Engineer: A leucine near the end of a helix, just after a pair of glycines, sits at the center of this site on a VOC domain-containing protein from Actinomycetota.

The target sequence is: MKLQHVTVPIPHDGGDAARAFYGGLLGLEERDVLPALDPSRFIWFRVGGERELHLMLTDEPPPERPHFCLVTETLEEHAALRARLEGSGVATRDGTQLVGRLRFTCRDPFGNLIELAHLLD

The starting binder is a nanobody: QVQLQESGGGLVQAGGSLRLSCAASGRTDSIKFMGWFRQAPGKEREFVATVDWGGDFTVYADFVKGRFTLSRDNAKNMVYLQMNSLKPEDTAVYYCGAARKYRKIYEEEYYDYWGQGTQVTVSS

In silico complex, binder last:
Amino acid sequence: MKLQHVTVPIPHDGGDAARAFYGGLLGLEERDVLPALDPSRFIWFRVGGERELHLMLTDEPPPERPHFCLVTETLEEHAALRARLEGSGVATRDGTQLVGRLRFTCRDPFGNLIELAHLLD
Amino acid sequence: QVQLQESGGGLVQAGGSLRLSCAASGRTDSIKFMGWFRQAPGKEREFVATVDWGGDFTVYADFVKGRFTLSRDNAKNMVYLQMNSLKPEDTAVYYCGAARKYRKIYEEEYYDYWGQGTQVTVSS
């Protein structure tokens, strides 16, 4: 089996802030929600190939420790992304050093924890 | 369908300040981000700062390091770039840009509308 998507919660009024962060700052491409779903309750982003990040508009708060990881294609992209986040006032935290992986964490505007990594090979 | 007009450029001594203004007119309801790029002679146009039109989410290039502040006045369809502690390497033509989509707002190809530019020259 393969991972096709993950879903994270955002506030009902968080759609524009979410698009500015995930689309504008992280550079993810938004896609249309499938026709059976209410587009006022979901925002979907492509995350490489056929995989997706789903945002669900809900009253449920973001989890404190559960997170997902996004990887960059190049080391230069990883460094540029971190600099861009920090220059925009987004706090970043180094993760535990792992062989073959550079990584840090940040939070989206609503508190969802995100790992951002570059896989060394 | 959107027209952008910059103003406020000029000649200033190193360590000085300038305030750039950009006015948007036309069908401005489609704008998601509005901000500034710059181009020095012989260089590519590089990102400076941008702000989302609906909120206070501002993005700055790393070289800004707190010296520039971007602000907006949505009632007047204006953005302002306050540039302090100017250096000779800040010498460039500054372009106002506006984007209709939330996508890679730090890259010039994702901006749909551009002004004509305003020259900033910082003498040593």

Numbering runs sequentially along each chain, with no antibody scheme. How do the two meet?

Analyst: All structures and binding effects here are computed predictions, not experimental measurements. Target Leu25 lies against the binder's Phe57 and Val59 in CDR2 and Tyr106 in CDR3. Beside it, target Gly23 and Gly24 form backbone hydrogen bonds with the CDR3 backbone.

Engineer: The first trial changes binder tyrosine 106 to tryptophan. The tyrosine touches target Leu25 and Arg84 and hydrogen-bonds to that arginine. What happens?

Analyst: Predicted affinity rises, and this becomes the running best. Trp106 loses the hydrogen bond but keeps both packing partners and reaches target Gly27, while binder Phe33 gains contact with target Gly24. The broader ring probably covers this patch better.

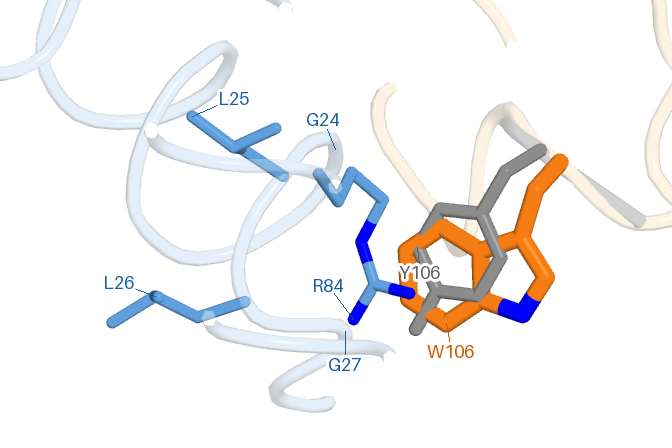
Tyrosine 106 (gray) to tryptophan (orange), with target residues including Leu25, Gly27 and Arg84 in blue. Throughout, dashed lines are the polar contacts of just the one model drawn; the text goes by what most predictions agree on, which may be fewer bonds.

Engineer: Arg103 in CDR3 hydrogen-bonds to the backbone of target Gly27 and rests against Glu29. What about arginine 103 to glutamate?

Analyst: It is predicted to bind more weakly. Glu103 only grazes target Gly23 and Gly24, and binder Lys104 loses its backbone bond to Gly23. Repulsion from target Glu29 may displace the loop.

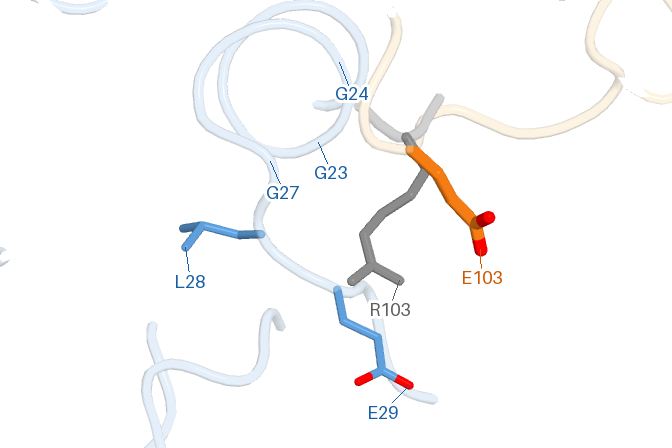
Arginine 103 to glutamate, with target Gly23, Gly24, Gly27 and Glu29.

Engineer: Next come tyrosine 102 to asparagine and arginine 103 to lysine together. Tyr102, also in CDR3, lies on target Arg19 and Ala20, and Arg103 meets Gly27 and Glu29.

Analyst: The pair ranks worse than the running best. Asn102 keeps those neighbors, adds target Gly23 and makes a backbone bond to Gly24. Lys103 forms a salt bridge with Glu29, and binder Phe57 reaches target Pro109. Losing the ring or the Gly27 bond may outweigh these gains, but the trial cannot separate the two.

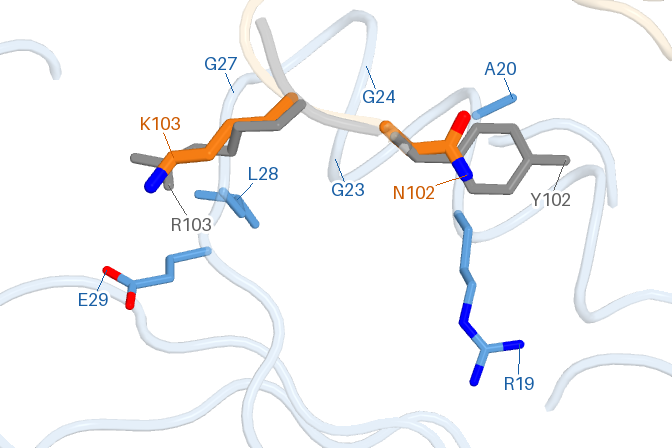
Tyrosine 102 to asparagine and arginine 103 to lysine, with target Arg19, Ala20, Gly27 and Glu29.

Engineer: Lys104 in CDR3 bonds backbone to backbone with target Gly23 and touches Gly27. How does lysine 104 to glutamine fare?

Analyst: Predicted affinity falls. Gln104 still touches Gly27, but the Gly23 bond goes, as do binder Arg103's bond to Gly27 and binder Val59's contact with target Leu25. The lysine may help position the loop.

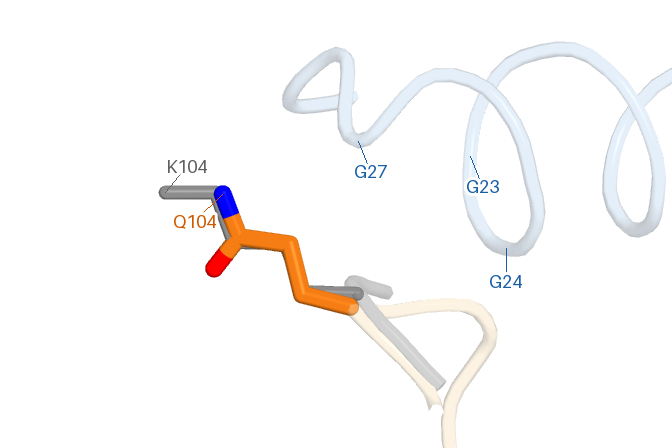
Lysine 104 to glutamine, with target Gly23, Gly24 and Gly27.

Engineer: And valine 59 to tryptophan with tryptophan 106 to glutamine? In the running best, the valine contacts target Leu25 and Ser88, and the tryptophan covers Leu25, Gly27 and Arg84.

Analyst: That ranks far worse, and no reliable bound arrangement emerges. Crowding at 59 or loss of the ring at 106 could each disrupt the packing around Leu25.

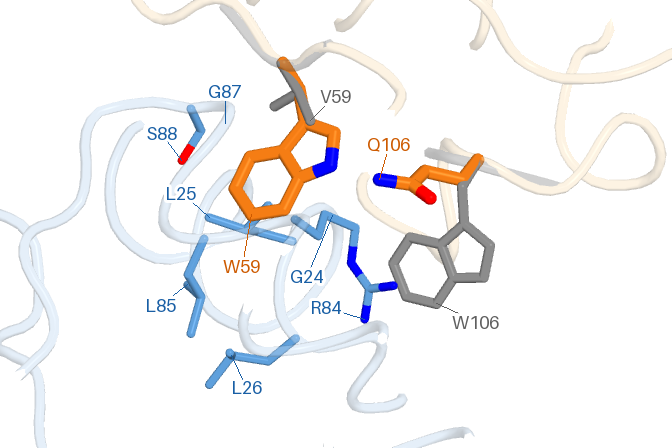
Valine 59 to tryptophan and tryptophan 106 to glutamine, laid onto the earlier design's pose, with target Leu25, Arg84 and Ser88.

Engineer: Binder Phe57 sits against target Ala20 and Leu25. What does phenylalanine 57 to valine do?

Analyst: Predicted affinity is essentially unchanged, so the running best keeps phenylalanine. Valine touches the same residues, suggesting that a smaller hydrophobic side chain suffices in this design.

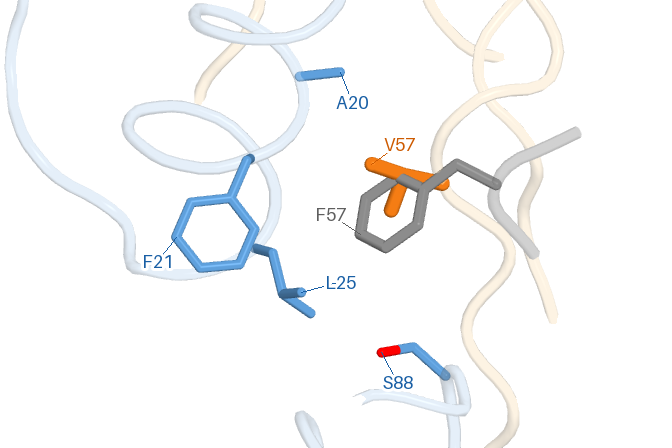
Phenylalanine 57 to valine, with target Ala20, Phe21, Leu25 and Ser88.

Engineer: Another trial combines valine 59 to isoleucine and tyrosine 102 to leucine. The valine meets target Leu25 and Ser88, the tyrosine Arg19 and Ala20.

Analyst: Predicted affinity falls steeply, and the binder cannot be placed with confidence. There are no dependable contacts to explain this, and either substitution, or both, could be responsible.

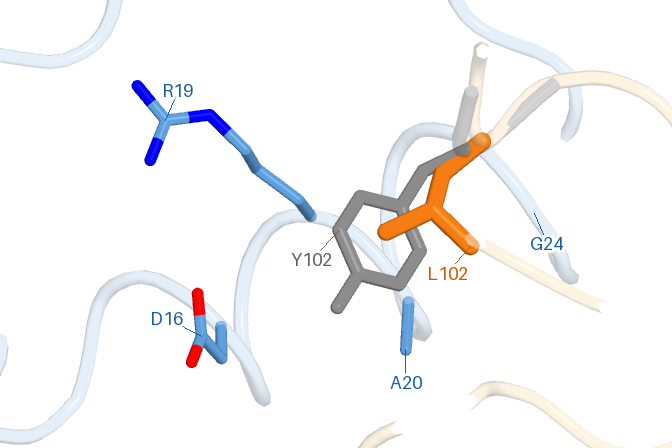
Tyrosine 102 to leucine, with target Asp16, Arg19, Ala20 and Gly24.

Engineer: What about arginine 103 to tyrosine with lysine 104 to serine? The arginine engages target Gly27 and Glu29, the lysine Gly23 and Gly27.

Analyst: This variant is predicted to bind more weakly. Tyr103 spreads over target Gly27, Leu28 and Glu29 without arginine's hydrogen bond. Ser104 retains the backbone bond to Gly23 but leaves Gly27. Either loss might matter.

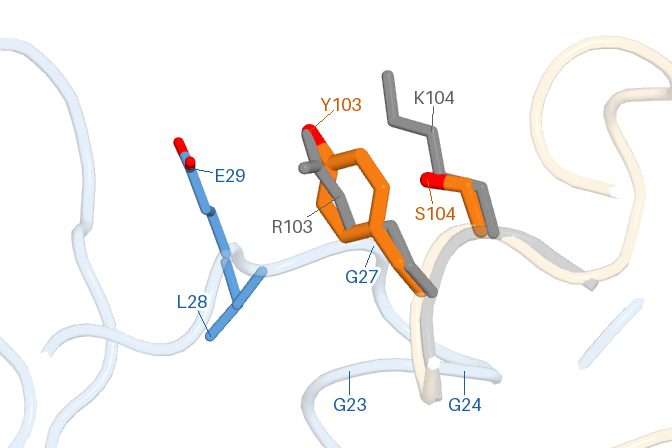
Arginine 103 to tyrosine and lysine 104 to serine, with target Gly23, Gly27, Leu28 and Glu29.

Engineer: Then there is lysine 104 to threonine, again replacing the residue that meets target Gly23 and Gly27.

Analyst: It ranks worse. Thr104 merely brushes target Gly23, Gly24 and Gly27. Binder Arg103 loses its Gly27 bond, while Phe57 and Val59 lose target Leu25 and Ser88, respectively. As with glutamine, the effects reach CDR2, which suggests that lysine helps seat the wider interface.

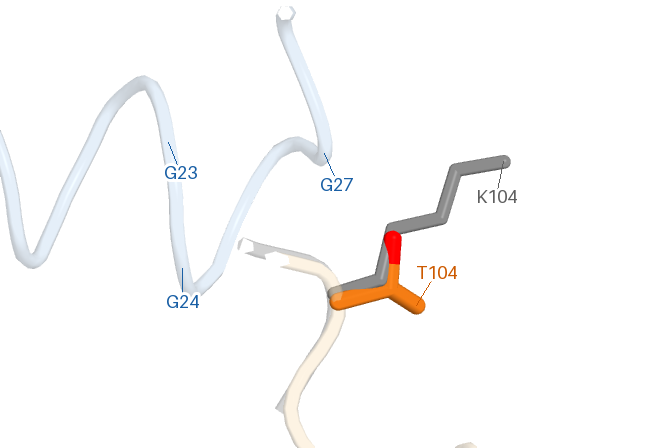
Lysine 104 to threonine, with target Gly23, Gly24 and Gly27.

Engineer: How about arginine 103 to tyrosine alone, where the arginine bonds to target Gly27 and touches Glu29?

Analyst: It is predicted to bind more tightly and joins Trp106 in the running best. The ring lies across target Gly27, Leu28 and Glu29, apparently repaying the lost hydrogen bond. This also points to Ser104 as the liability in the earlier pair.

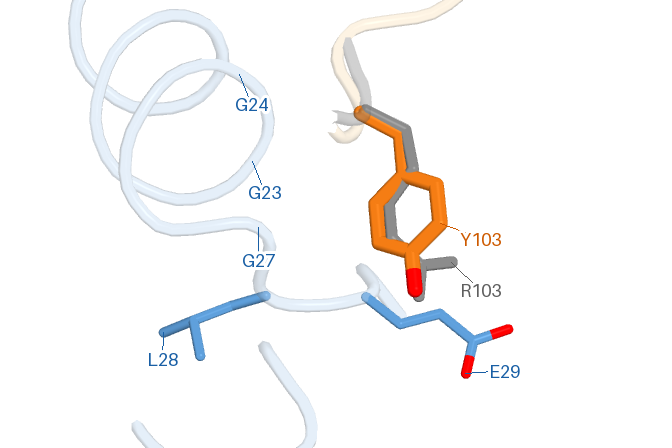
Arginine 103 to tyrosine, with target Gly27, Leu28 and Glu29.

Engineer: Now take tyrosine 103 to leucine with glutamate 108 to alanine. The tyrosine spans target Gly27 to Glu29, and Glu108 in CDR3 has no consistent target contact.

Analyst: The ranking is about level, and neither substitution is carried forward. Leu103 touches only Gly27, so the contacts don't explain the tie. Leucine may be adequate, or Ala108 may offset a loss.

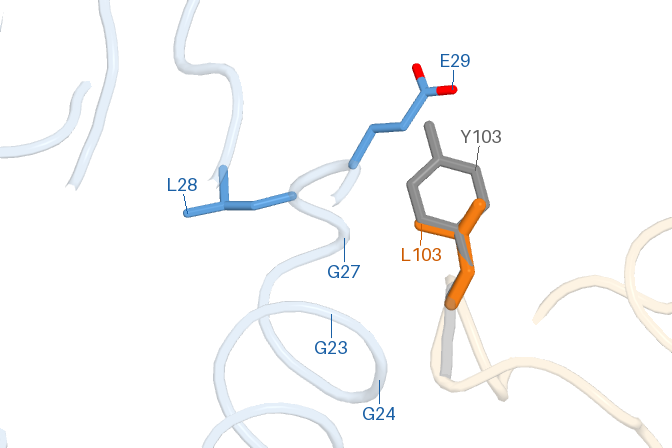
Tyrosine 103 to leucine, with target Gly27, Leu28 and Glu29.

Engineer: And tyrosine 103 to glycine, from those same contacts with target Gly27, Leu28 and Glu29?

Analyst: It is predicted to bind far more weakly, with no trustworthy model of the complex. Glycine removes the side chain and frees the backbone, so both packing and loop shape may suffer.

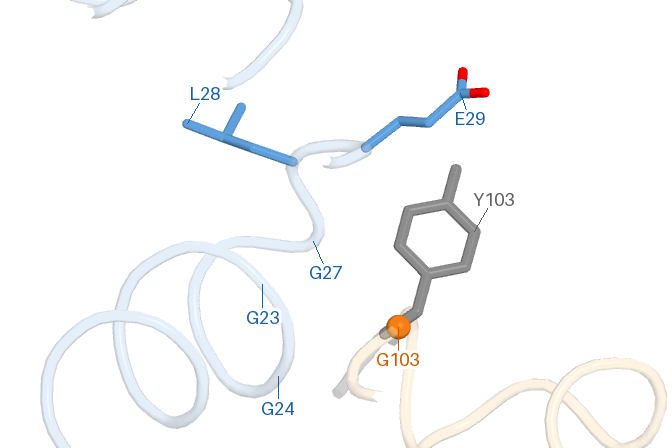
Tyrosine 103 to glycine, with target Gly27, Leu28 and Glu29.

Engineer: Next are aspartate 56 to serine and isoleucine 105 to alanine. Asp56 in CDR2 makes no lasting target contact, while Ile105 in CDR3 touches target Gly24 and bonds to its backbone.

Analyst: Predicted affinity rises sharply, and both enter the running best. Ala105 preserves the Gly24 interactions, and Ser56 just skims target Ala17. Binder Phe57 gains target Val90, the backbone of binder Thr58 hydrogen-bonds to target Ser88, and binder Val59 trades Ser88 for Arg84. Less bulk at 105 or removal of the charge at 56 may let CDR2 settle closer, but neither is tested alone.

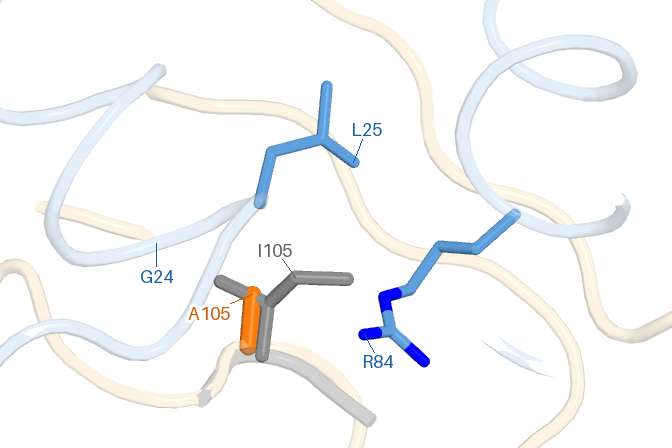
Isoleucine 105 to alanine, with target Gly24, Leu25 and Arg84.

Engineer: Binder Tyr102 now contacts target Asp16, Arg19 and Ala20. What follows from tyrosine 102 to lysine?

Analyst: The design ranks worse. Lys102 keeps Arg19 and Ala20, forms a salt bridge with Asp16 and hydrogen-bonds to its backbone, and binder Val59 regains target Ser88. However, binder Asp52 ends up near the like-charged Asp16, binder Phe33 loses target Ala20, and binder Phe57 loses target Phe21 and Val90. Repulsion and lost packing probably cost more than the salt bridge supplies.

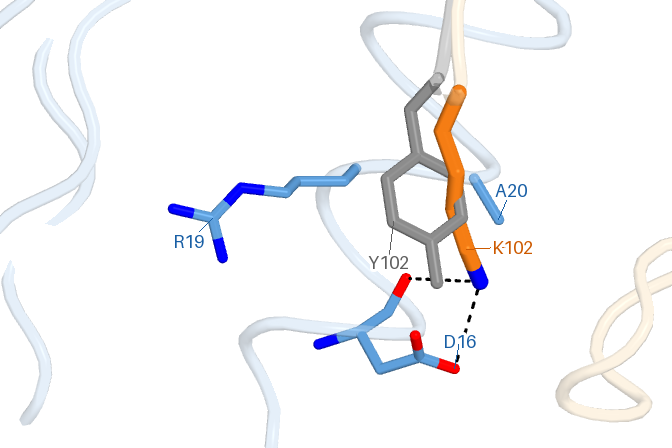
Tyrosine 102 to lysine, with target Asp16, Arg19 and Ala20.

Engineer: What about tyrosine 103 to isoleucine? The tyrosine still covers target Gly27, Leu28 and Glu29.

Analyst: Predicted affinity falls. Ile103 reaches only Gly27, and binder Phe57 loses target Val90. Reduced coverage may contribute, but the leucine variant has the same short reach and ties, so isoleucine's branching near the backbone or the other sequence differences may also matter.

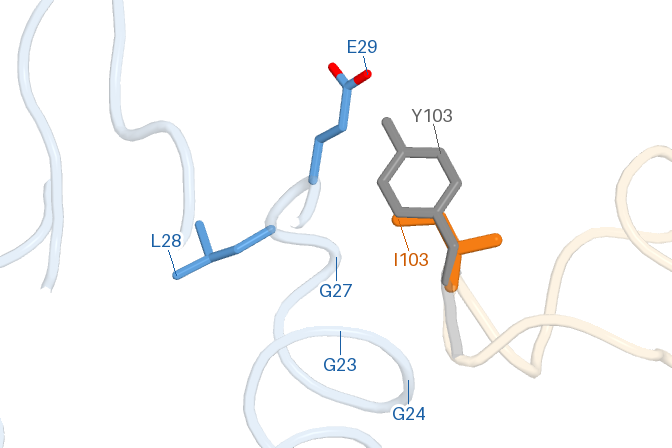
Tyrosine 103 to isoleucine, with target Gly27, Leu28 and Glu29.

Engineer: Binder Phe57 now lies among target Ala20, Phe21, Leu25, Val90 and Pro109. How does phenylalanine 57 to lysine fare?

Analyst: It ranks far worse, leaving the bound position uncertain. Burying a charge among these nonpolar residues is probably costly, which fits the earlier tolerance of valine.

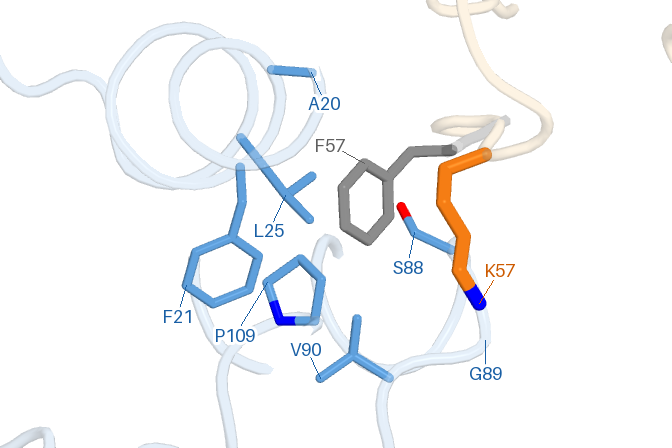
Phenylalanine 57 to lysine, laid onto the earlier design's pose, with target Ala20, Phe21, Leu25, Val90 and Pro109.

Engineer: Which design is best overall?

Analyst: The one combining aspartate 56 to serine, arginine 103 to tyrosine, isoleucine 105 to alanine and tyrosine 106 to tryptophan. It is predicted to bind far more tightly than the start, with a confidently modelled interface.

Its sequence is: QVQLQESGGGLVQAGGSLRLSCAASGRTDSIKFMGWFRQAPGKEREFVATVDWGGSFTVYADFVKGRFTLSRDNAKNMVYLQMNSLKPEDTAVYYCGAARKYYKAWEEEYYDYWGQGTQVTVSS

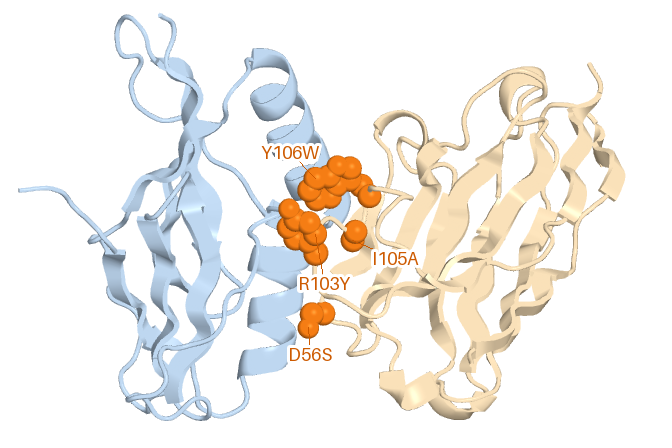
The whole final complex, with the target pale blue, the binder pale orange and side chains that differ from the start as orange spheres.

Engineer: So what does this target want from a binder?

Analyst: The predictions favor hydrophobic cover around target Leu25, supplied by a nonpolar side chain at binder position 57, valine at 59 and tryptophan at 106. They favor tyrosine at 102 against target Asp16, Arg19 and Ala20, and at 103 across Gly27 to Glu29. The backbone at binder positions 104 and 105 pairs with target Gly23 and Gly24, and does best with lysine at 104 and with alanine at 105 accompanied by serine at 56.

They disfavor lysine at 57, glutamate, glycine or isoleucine at 103, and each replacement tried for Lys104. Every variant altering Tyr102 or Val59 also ranks worse, though Val59 never changes alone. Salt bridges offer no shortcut, since both variants that gain one are predicted to bind more weakly.